Nanobody design against a helical surface of methylglyoxal synthase

An isoleucine on a surface helix marks the binding site on methylglyoxal synthase from Pseudoalteromonas translucida. Together with nearby leucines it forms a hydrophobic patch, bordered by lysines and threonines. All structures and binding effects described here are computed, and none is measured.

Target sequence: MDQKIQSLPAKKNIALVAHDGKKAALKLWCIKHLNALSEHTLYATGTTGHLINKTTGLDVIQLLSGPMGGDQQLGAKIAEHEIHMLVFFWDPLASQPHDPDVKALLRLAAVWNIPVACNEVSADMLLSSPLMNVELERTLPDYEKYLATRQIDI

Starting nanobody: EVQLVESGGGLVQAGGSLRLSCAASGFTDHIPDMGWYRQAPGKQRVVVASIESENLPVYPDSVKGRFTISRDNAKNTVYLQMNSLKPEDTAVYYCAKWEDDDGLEDHWGQGTQVTVSS

Predicted structure:
């Protein structure tokens, strides 16, 4: 499959997502990185966004809650190139029926080649990277060219 | 009802120290999550220290190593020790307590002014 190049901007749109059992850890991580996160545009689902805004003072764009379609809304924004980084503290030991779908979100991040962190150490390393605050090229599969080539073969 | 009263603010030269106190009363069955916040003129109010019952304190990197939050449960008082103060630390400092994990219900003190001269 052919590839194409697209840039991630220097000021990134970062999705902040957590299972219920990891919301406190995500909150504490946001407190630690208050200044670094303030350089970017933050998105979060439902009550996670409210929690982060109230406890840190960071501006957070609130997506729908998980039960109301927030993870589908997030997935669409990843596919439409509106989300440039995913911080997703999912809980491998316990999950609730309303928690975001781990496999679905991680698959979209992989397909669209955005940085992903699923724990505090990885998120620390991403946010501290020299690449975090610069424009960064990414390679994407060229699905439009692929689909056009397959149609010709018929 | 939860009441929070801040004290200890004032004018200090750069490099100096202040200790803020937050006397808290009216706690219920909840383990209180408490924090110190600051609001500089024309800016939004942001966290500078957070303490939860059984966790270590958490700080933004901009104040880590200079600011220390602590709690005296016998006095129901939370402190913020501020060392190596810089002019950019000038703000109104608030203590706050939130009642649940979602941060939907929170309580604020009236604030205490800290001014750091260059």
């Amino acid at each position: 499959m052919d590839q194409k190049i697209q840039s991630l901007p220097a000021k990134k749109n970062i999705a902040l997502v957590a299972h219920d059992g990891k919301k406190a850890a995500l909150k504490l991580w946001c407190i630690k990185h208050l200044n670094a996160l303030s350089e970017h545009t933050l998105y979060a689902t439902g009550t996670t966004g409210h929690l982060i805004n109230k406890t840190t003072g960071l501006d957070v764009i609130q997506l729908l809650s998980g039960p109301m379609g927030g993870d589908q809304q997030l997935g669409a924004k990843i596919a439409e190139h509106e989300i440039h980084m995913l911080v997703f503290f999912w809980d491998p030991l316990a999950s609730q029926p309303h928690d975001p779908d781990v496999k679905a979100l991680l698959r979209l991040a992989a397909v669209w080649n955005i940085p992903v962190a699923c724990n505090e150490v990885s998120a620390d390393m991403l946010l501290s990277s020299p690449l975090m605050n610069v424009e960064l090229e990414r390679t994407l599969p060229d699905y439009e060219k692929y689909l056009a080539t397959r149609q010709i073969d018929i | 009802e939860v009441q929070l009263v801040e004290s200890g603010g004032g004018l200090v030269q750069a490099g100096g120290s202040l200790r803020l106190s937050c006397a808290a009363s009216g706690f219920t069955d909840h383990i209180p999550d408490m924090g110190w916040y600051r609001q500089a003129p024309g800016k939004q109010r942001v966290v500078v220290a957070s303490i939860e019952s059984e966790n270590l304190p958490v700080y933004p990197d901009s104040v880590k190593g200079r600011f220390t939050i602590s709690r005296d449960n016998a006095k129901n008082t939370v402190y913020l020790q501020m060392n190596s103060l810089k002019p950019e630390d000038t703000a109104v400092y608030y203590c706050a307590k939130w009642e649940d994990d979602d941060g939907l219900e929170d309580h604020w003190g009236q604030g205490t002014q800290v001014t750091v001269s260059s």

Numbering is sequential along each chain and follows no antibody scheme. At the start, binder V47 and V58 rest against that isoleucine, target I31, while binder V46, V47 and P60 cover target L34. Binder Y37, V47, D61 and S62 hydrogen-bond to target T55, T56, K32 and N35, respectively. In CDR2, E52 forms a salt bridge with target K27, and in CDR3, W98 lies against target T55.

Step 1. The swap G103L replaces a CDR3 glycine that has no lasting contact with the target. Predicted affinity is essentially unchanged, and the starting design remains the current lead. The leucine finds no steady partner either. Neighbouring loop residues gain polar contacts with target K27 and K54, perhaps offset by the lost backbone bond between binder D61 and target K32.

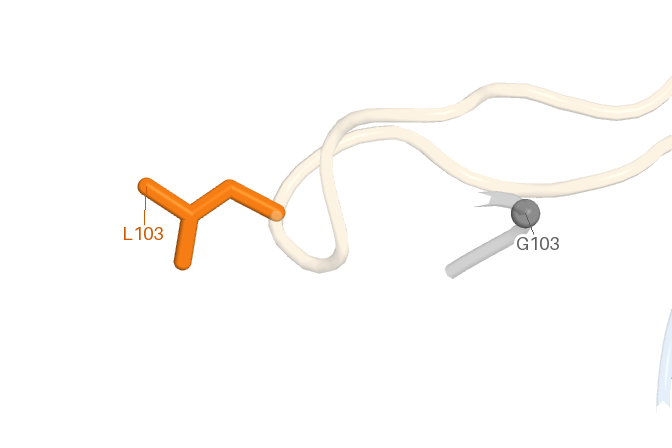
G103L, with the old side chain gray and the new one orange; target residues, blue in close-ups, are too distant to appear here. These views use one predicted model apiece and draw its polar contacts as dashes; a bond that most other predictions lack is treated as absent in the text.

Step 2. V58R/Y59L/D102Y/G103W alters two loops. In CDR2, V58 sits against target L28, I31 and K32, and Y59 grazes the latter two; neither CDR3 residue has a steady contact. Predicted affinity is far lower, and the swaps are dropped. No reliable pose emerges. A charged arginine plausibly suits the hydrophobic patch poorly, although any of the swaps could contribute.

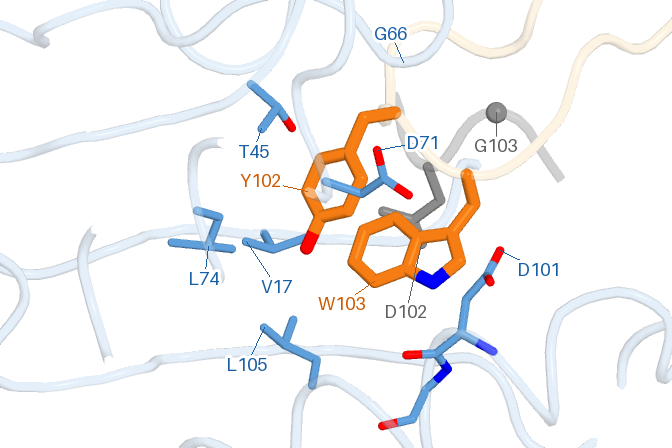
D102Y/G103W, with target residues including V17, T45, D71 and L74.

Step 3. In S50I/E52F/D101F/D102L, hydrophobic residues replace S50, which brushes target I31, E52, which pairs with target K27, and two unengaged CDR3 aspartates. The variant has far lower predicted affinity and is set aside. Its placement on the target is uncertain, with the removal of the salt bridge one possible cause.

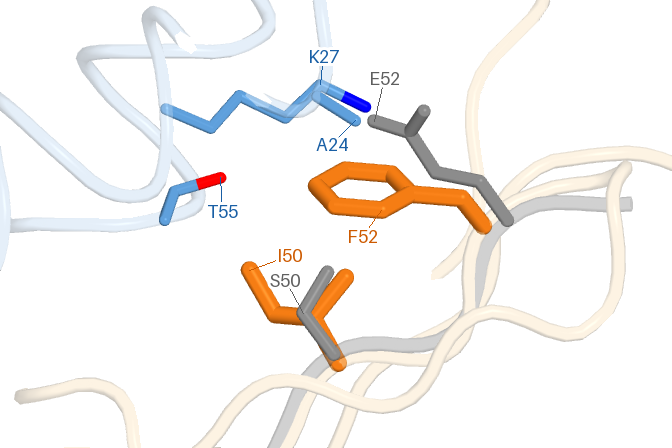
S50I/E52F, with target A24, K27 and T55.

Step 4. H30S/D100P/G103L/L104A changes one CDR1 and three CDR3 residues, none in steady contact with the target. Predicted affinity is higher, making this the current lead. L103 now lies against target T47 and H50, and A104 makes a backbone hydrogen bond to target K54. The unchanged binder D102 reaches target K23, L51 and K54. Since G103L alone made no difference, the accompanying swaps probably help the loop settle against the helix.

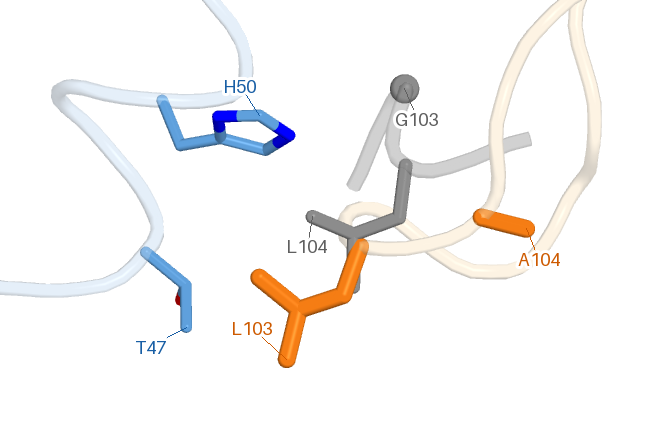
G103L/L104A, with target T47 and H50.

Step 5. A104G removes the methyl group from the CDR3 alanine that has a backbone bond to target K54. Predicted affinity is probably lower, so alanine stays. Glycine only skims K54, and although binder L103 gains a backbone bond there, D102 loses target K23 and L51. Added flexibility may loosen the loop.

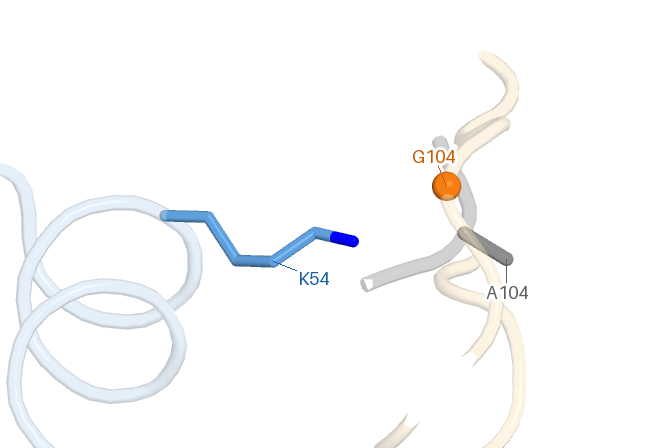
A104G, with target K54.

Step 6. Y59W/A104Q enlarges both the CDR2 tyrosine that grazes target I31 and K32 and the alanine bonded to target K54. The result is a far lower predicted affinity, and neither swap is kept. The complex cannot be modelled with confidence, so crowding at either position is only a conjecture.

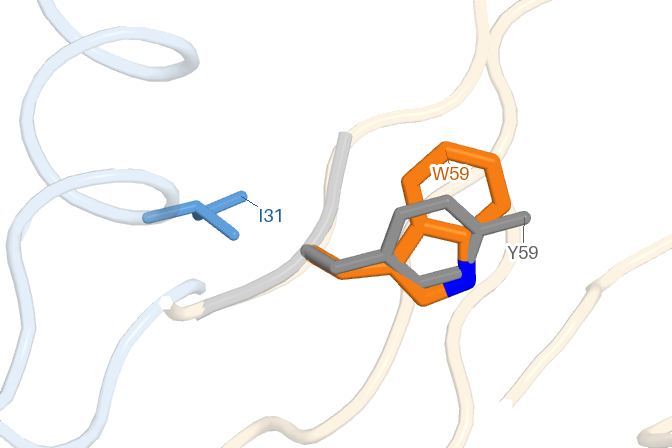
Y59W, with target I31.

Step 7. W98L/L103V shrinks two CDR3 side chains: W98 contacts target I31 and T55, and L103 contacts target T47 and H50. With higher predicted affinity, the pair joins the current lead. L98 leans on target K54, while V103 has no steady partner. Binder E99 gains a backbone bond to K54, and D102 trades its earlier contacts for a hydrogen bond to target H50. Less bulk may let the loop sit more comfortably.

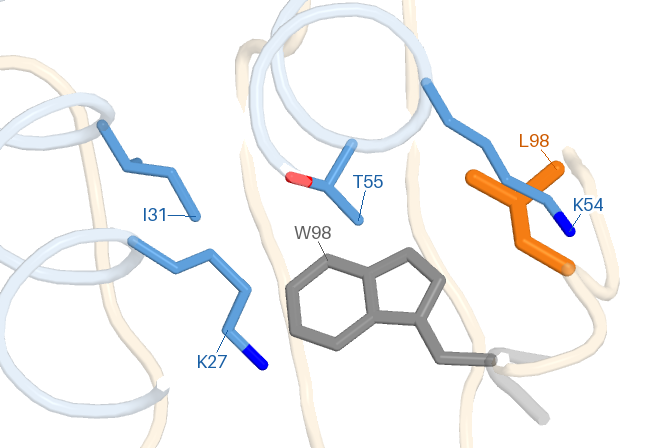
W98L, with target K27, I31, K54 and T55.

Step 8. S50M/E52W/V58Q/D102E replaces S50 at the edge of target I31, E52 opposite target K27, V58 on target L28 and I31, and D102 on target H50. Predicted affinity falls far below that of the current lead, which stands. No dependable pose is found. Removing both a charge pair and a hydrophobic contact from CDR2 is a plausible explanation.

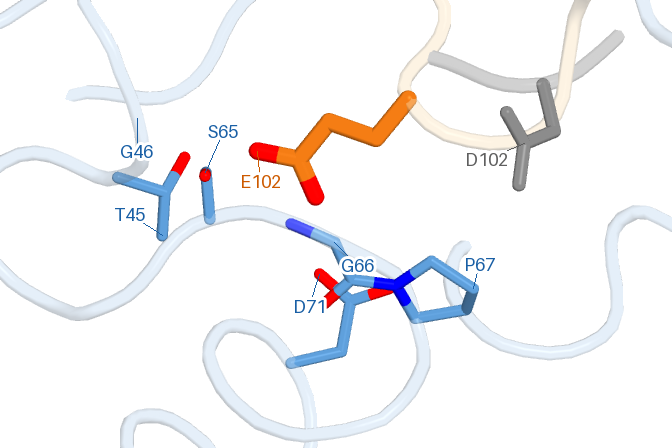
D102E, with target residues including T45, S65, P67 and D71.

Step 9. E52L/V103L puts leucine in place of the glutamate paired with target K27 and the unengaged CDR3 valine. Predicted affinity is lower, and both swaps are discarded. The nanobody adopts a different pose, with L52 only brushing target L28, I31 and T55, and L103 grazing target T47. These glancing contacts seem a poor substitute for the salt bridge.

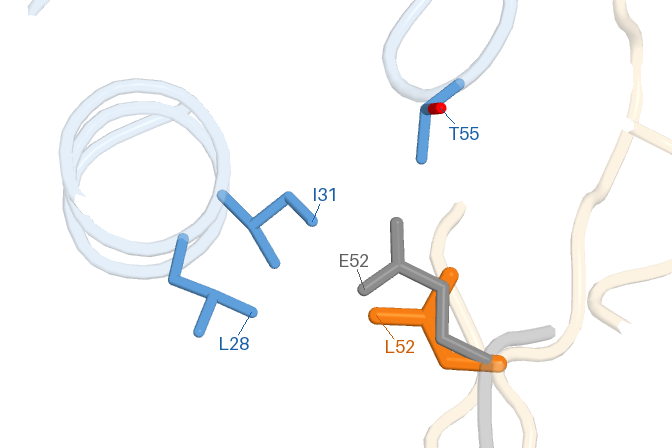
E52L, with target L28, I31 and T55.

Step 10. D102L replaces the CDR3 aspartate that touches and hydrogen-bonds to target H50. Predicted affinity stays about level, and the current lead is retained. Leucine still rests on H50, though without the hydrogen bond, and binder D101 loses a backbone bond to target K54. Nonpolar contact may make up the difference.

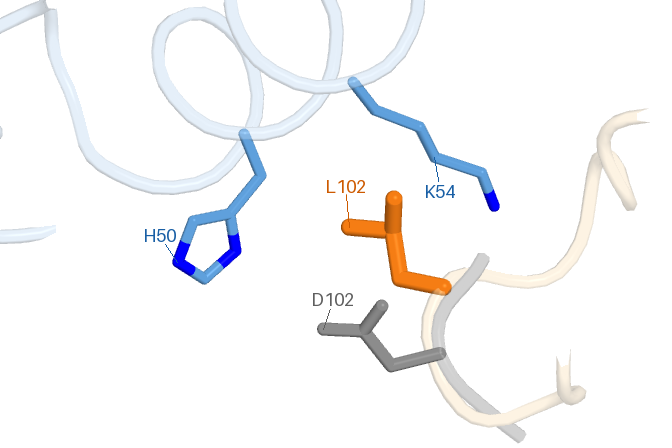
D102L, with target H50 and K54.

Step 11. L98W/D102M changes the CDR3 residues lying against target K54 and H50, respectively. Far lower predicted affinity rules the pair out. Both new residues keep those partners, and M102 and Y37 gain backbone bonds to target H50 and K54, while binder D101 loses its bond to K54. These contacts do not explain so large a drop. Steps 7 and 10 cast suspicion on the tryptophan without isolating it.

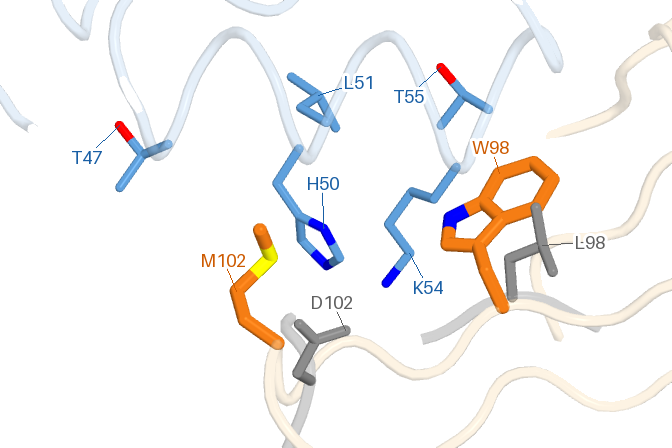
L98W/D102M, with target T47, H50, L51, K54 and T55.

Step 12. D106N neutralises a CDR3 aspartate that forms a salt bridge with target K54. Predicted affinity comes out higher, and the swap is carried forward. Asparagine hydrogen-bonds to the backbone of K54. Binder D102 gives up its bond to target H50 and regains target K23 and L51, V103 meets target T47, and L98 leaves K54. Unlike a carboxylate, an amide can donate a hydrogen bond to a backbone carbonyl, which may seat the loop better than the charge pair does.

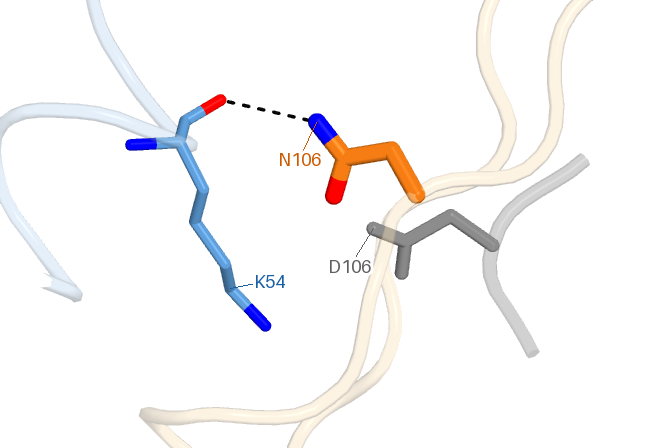
D106N, with target K54.

Step 13. D102P/V103L alters the aspartate contacting target K23 and L51 and the valine contacting target T47 and H50. Predicted affinity hardly moves, so the current lead stands. Proline lies against T47 and L51, leucine touches H50 without the valine's backbone bond, and framework Q44 bonds to target D59. The new contacts may balance the lost salt bridge.

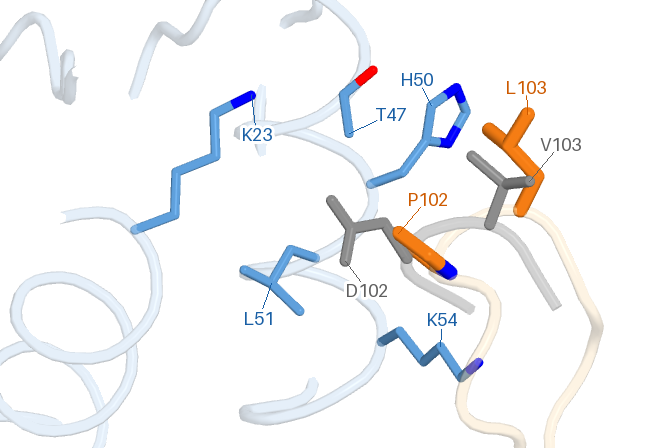
D102P/V103L, with target K23, T47, H50, L51 and K54.

Step 14. V58F/D102H/V103L/E105I enlarges the CDR2 valine on target L28 and I31, changes the same two CDR3 residues, and replaces E105, which skims target H50. Predicted affinity is far lower, and the variant is not adopted. Its pose is unresolved. Phenylalanine may be too large for the patch, but its effect cannot be separated from the others.

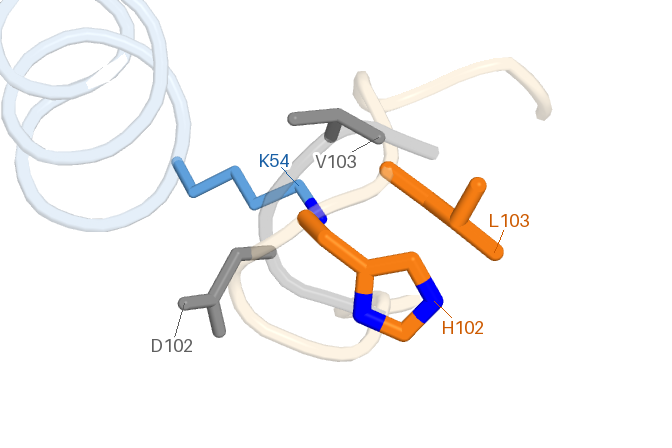
D102H/V103L, with target K54.

The best design is that of step 12, which carries H30S/W98L/D100P/G103V/L104A/D106N. Its interface is confidently modelled, and its predicted affinity is far higher than at the start.

Final sequence: EVQLVESGGGLVQAGGSLRLSCAASGFTDSIPDMGWYRQAPGKQRVVVASIESENLPVYPDSVKGRFTISRDNAKNTVYLQMNSLKPEDTAVYYCAKLEPDDVAENHWGQGTQVTVSS

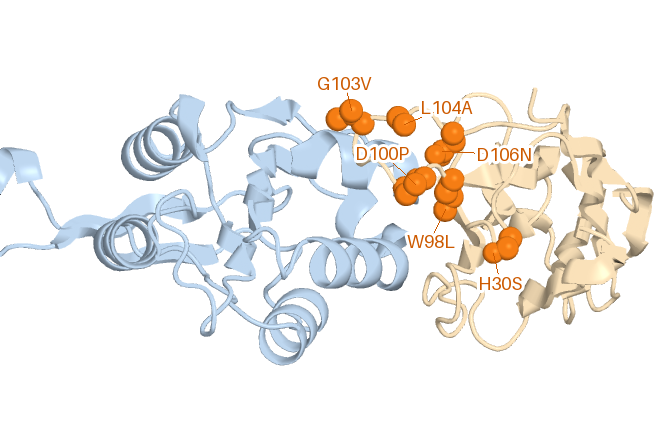
The final complex, with the target pale blue, the binder pale orange and side chains that differ from the start as orange spheres.

Against this target, the predictions favor compact hydrophobic residues at binder positions 46, 47, 58 and 60, covering target L28, I31 and L34. Around them belong the hydrogen bonds of binder Y37, D61 and S62, and an acidic residue at 52 facing target K27. Every variant that alters CDR2 has lower predicted affinity, although each also alters CDR3.

In CDR3, the predictions favor a loop that lies along target T47, H50 and L51 and holds K54 through backbone hydrogen bonds involving binder residues 99, 101, 104 and 106. Asparagine is preferred to aspartate at 106, and alanine probably to glycine at 104. Valine serves at 103, while 102 appears to tolerate aspartate, leucine or proline. The changes to avoid, on the evidence of combined swaps, are tryptophan at 98, loss of the charge at 52, and large or polar side chains at 58.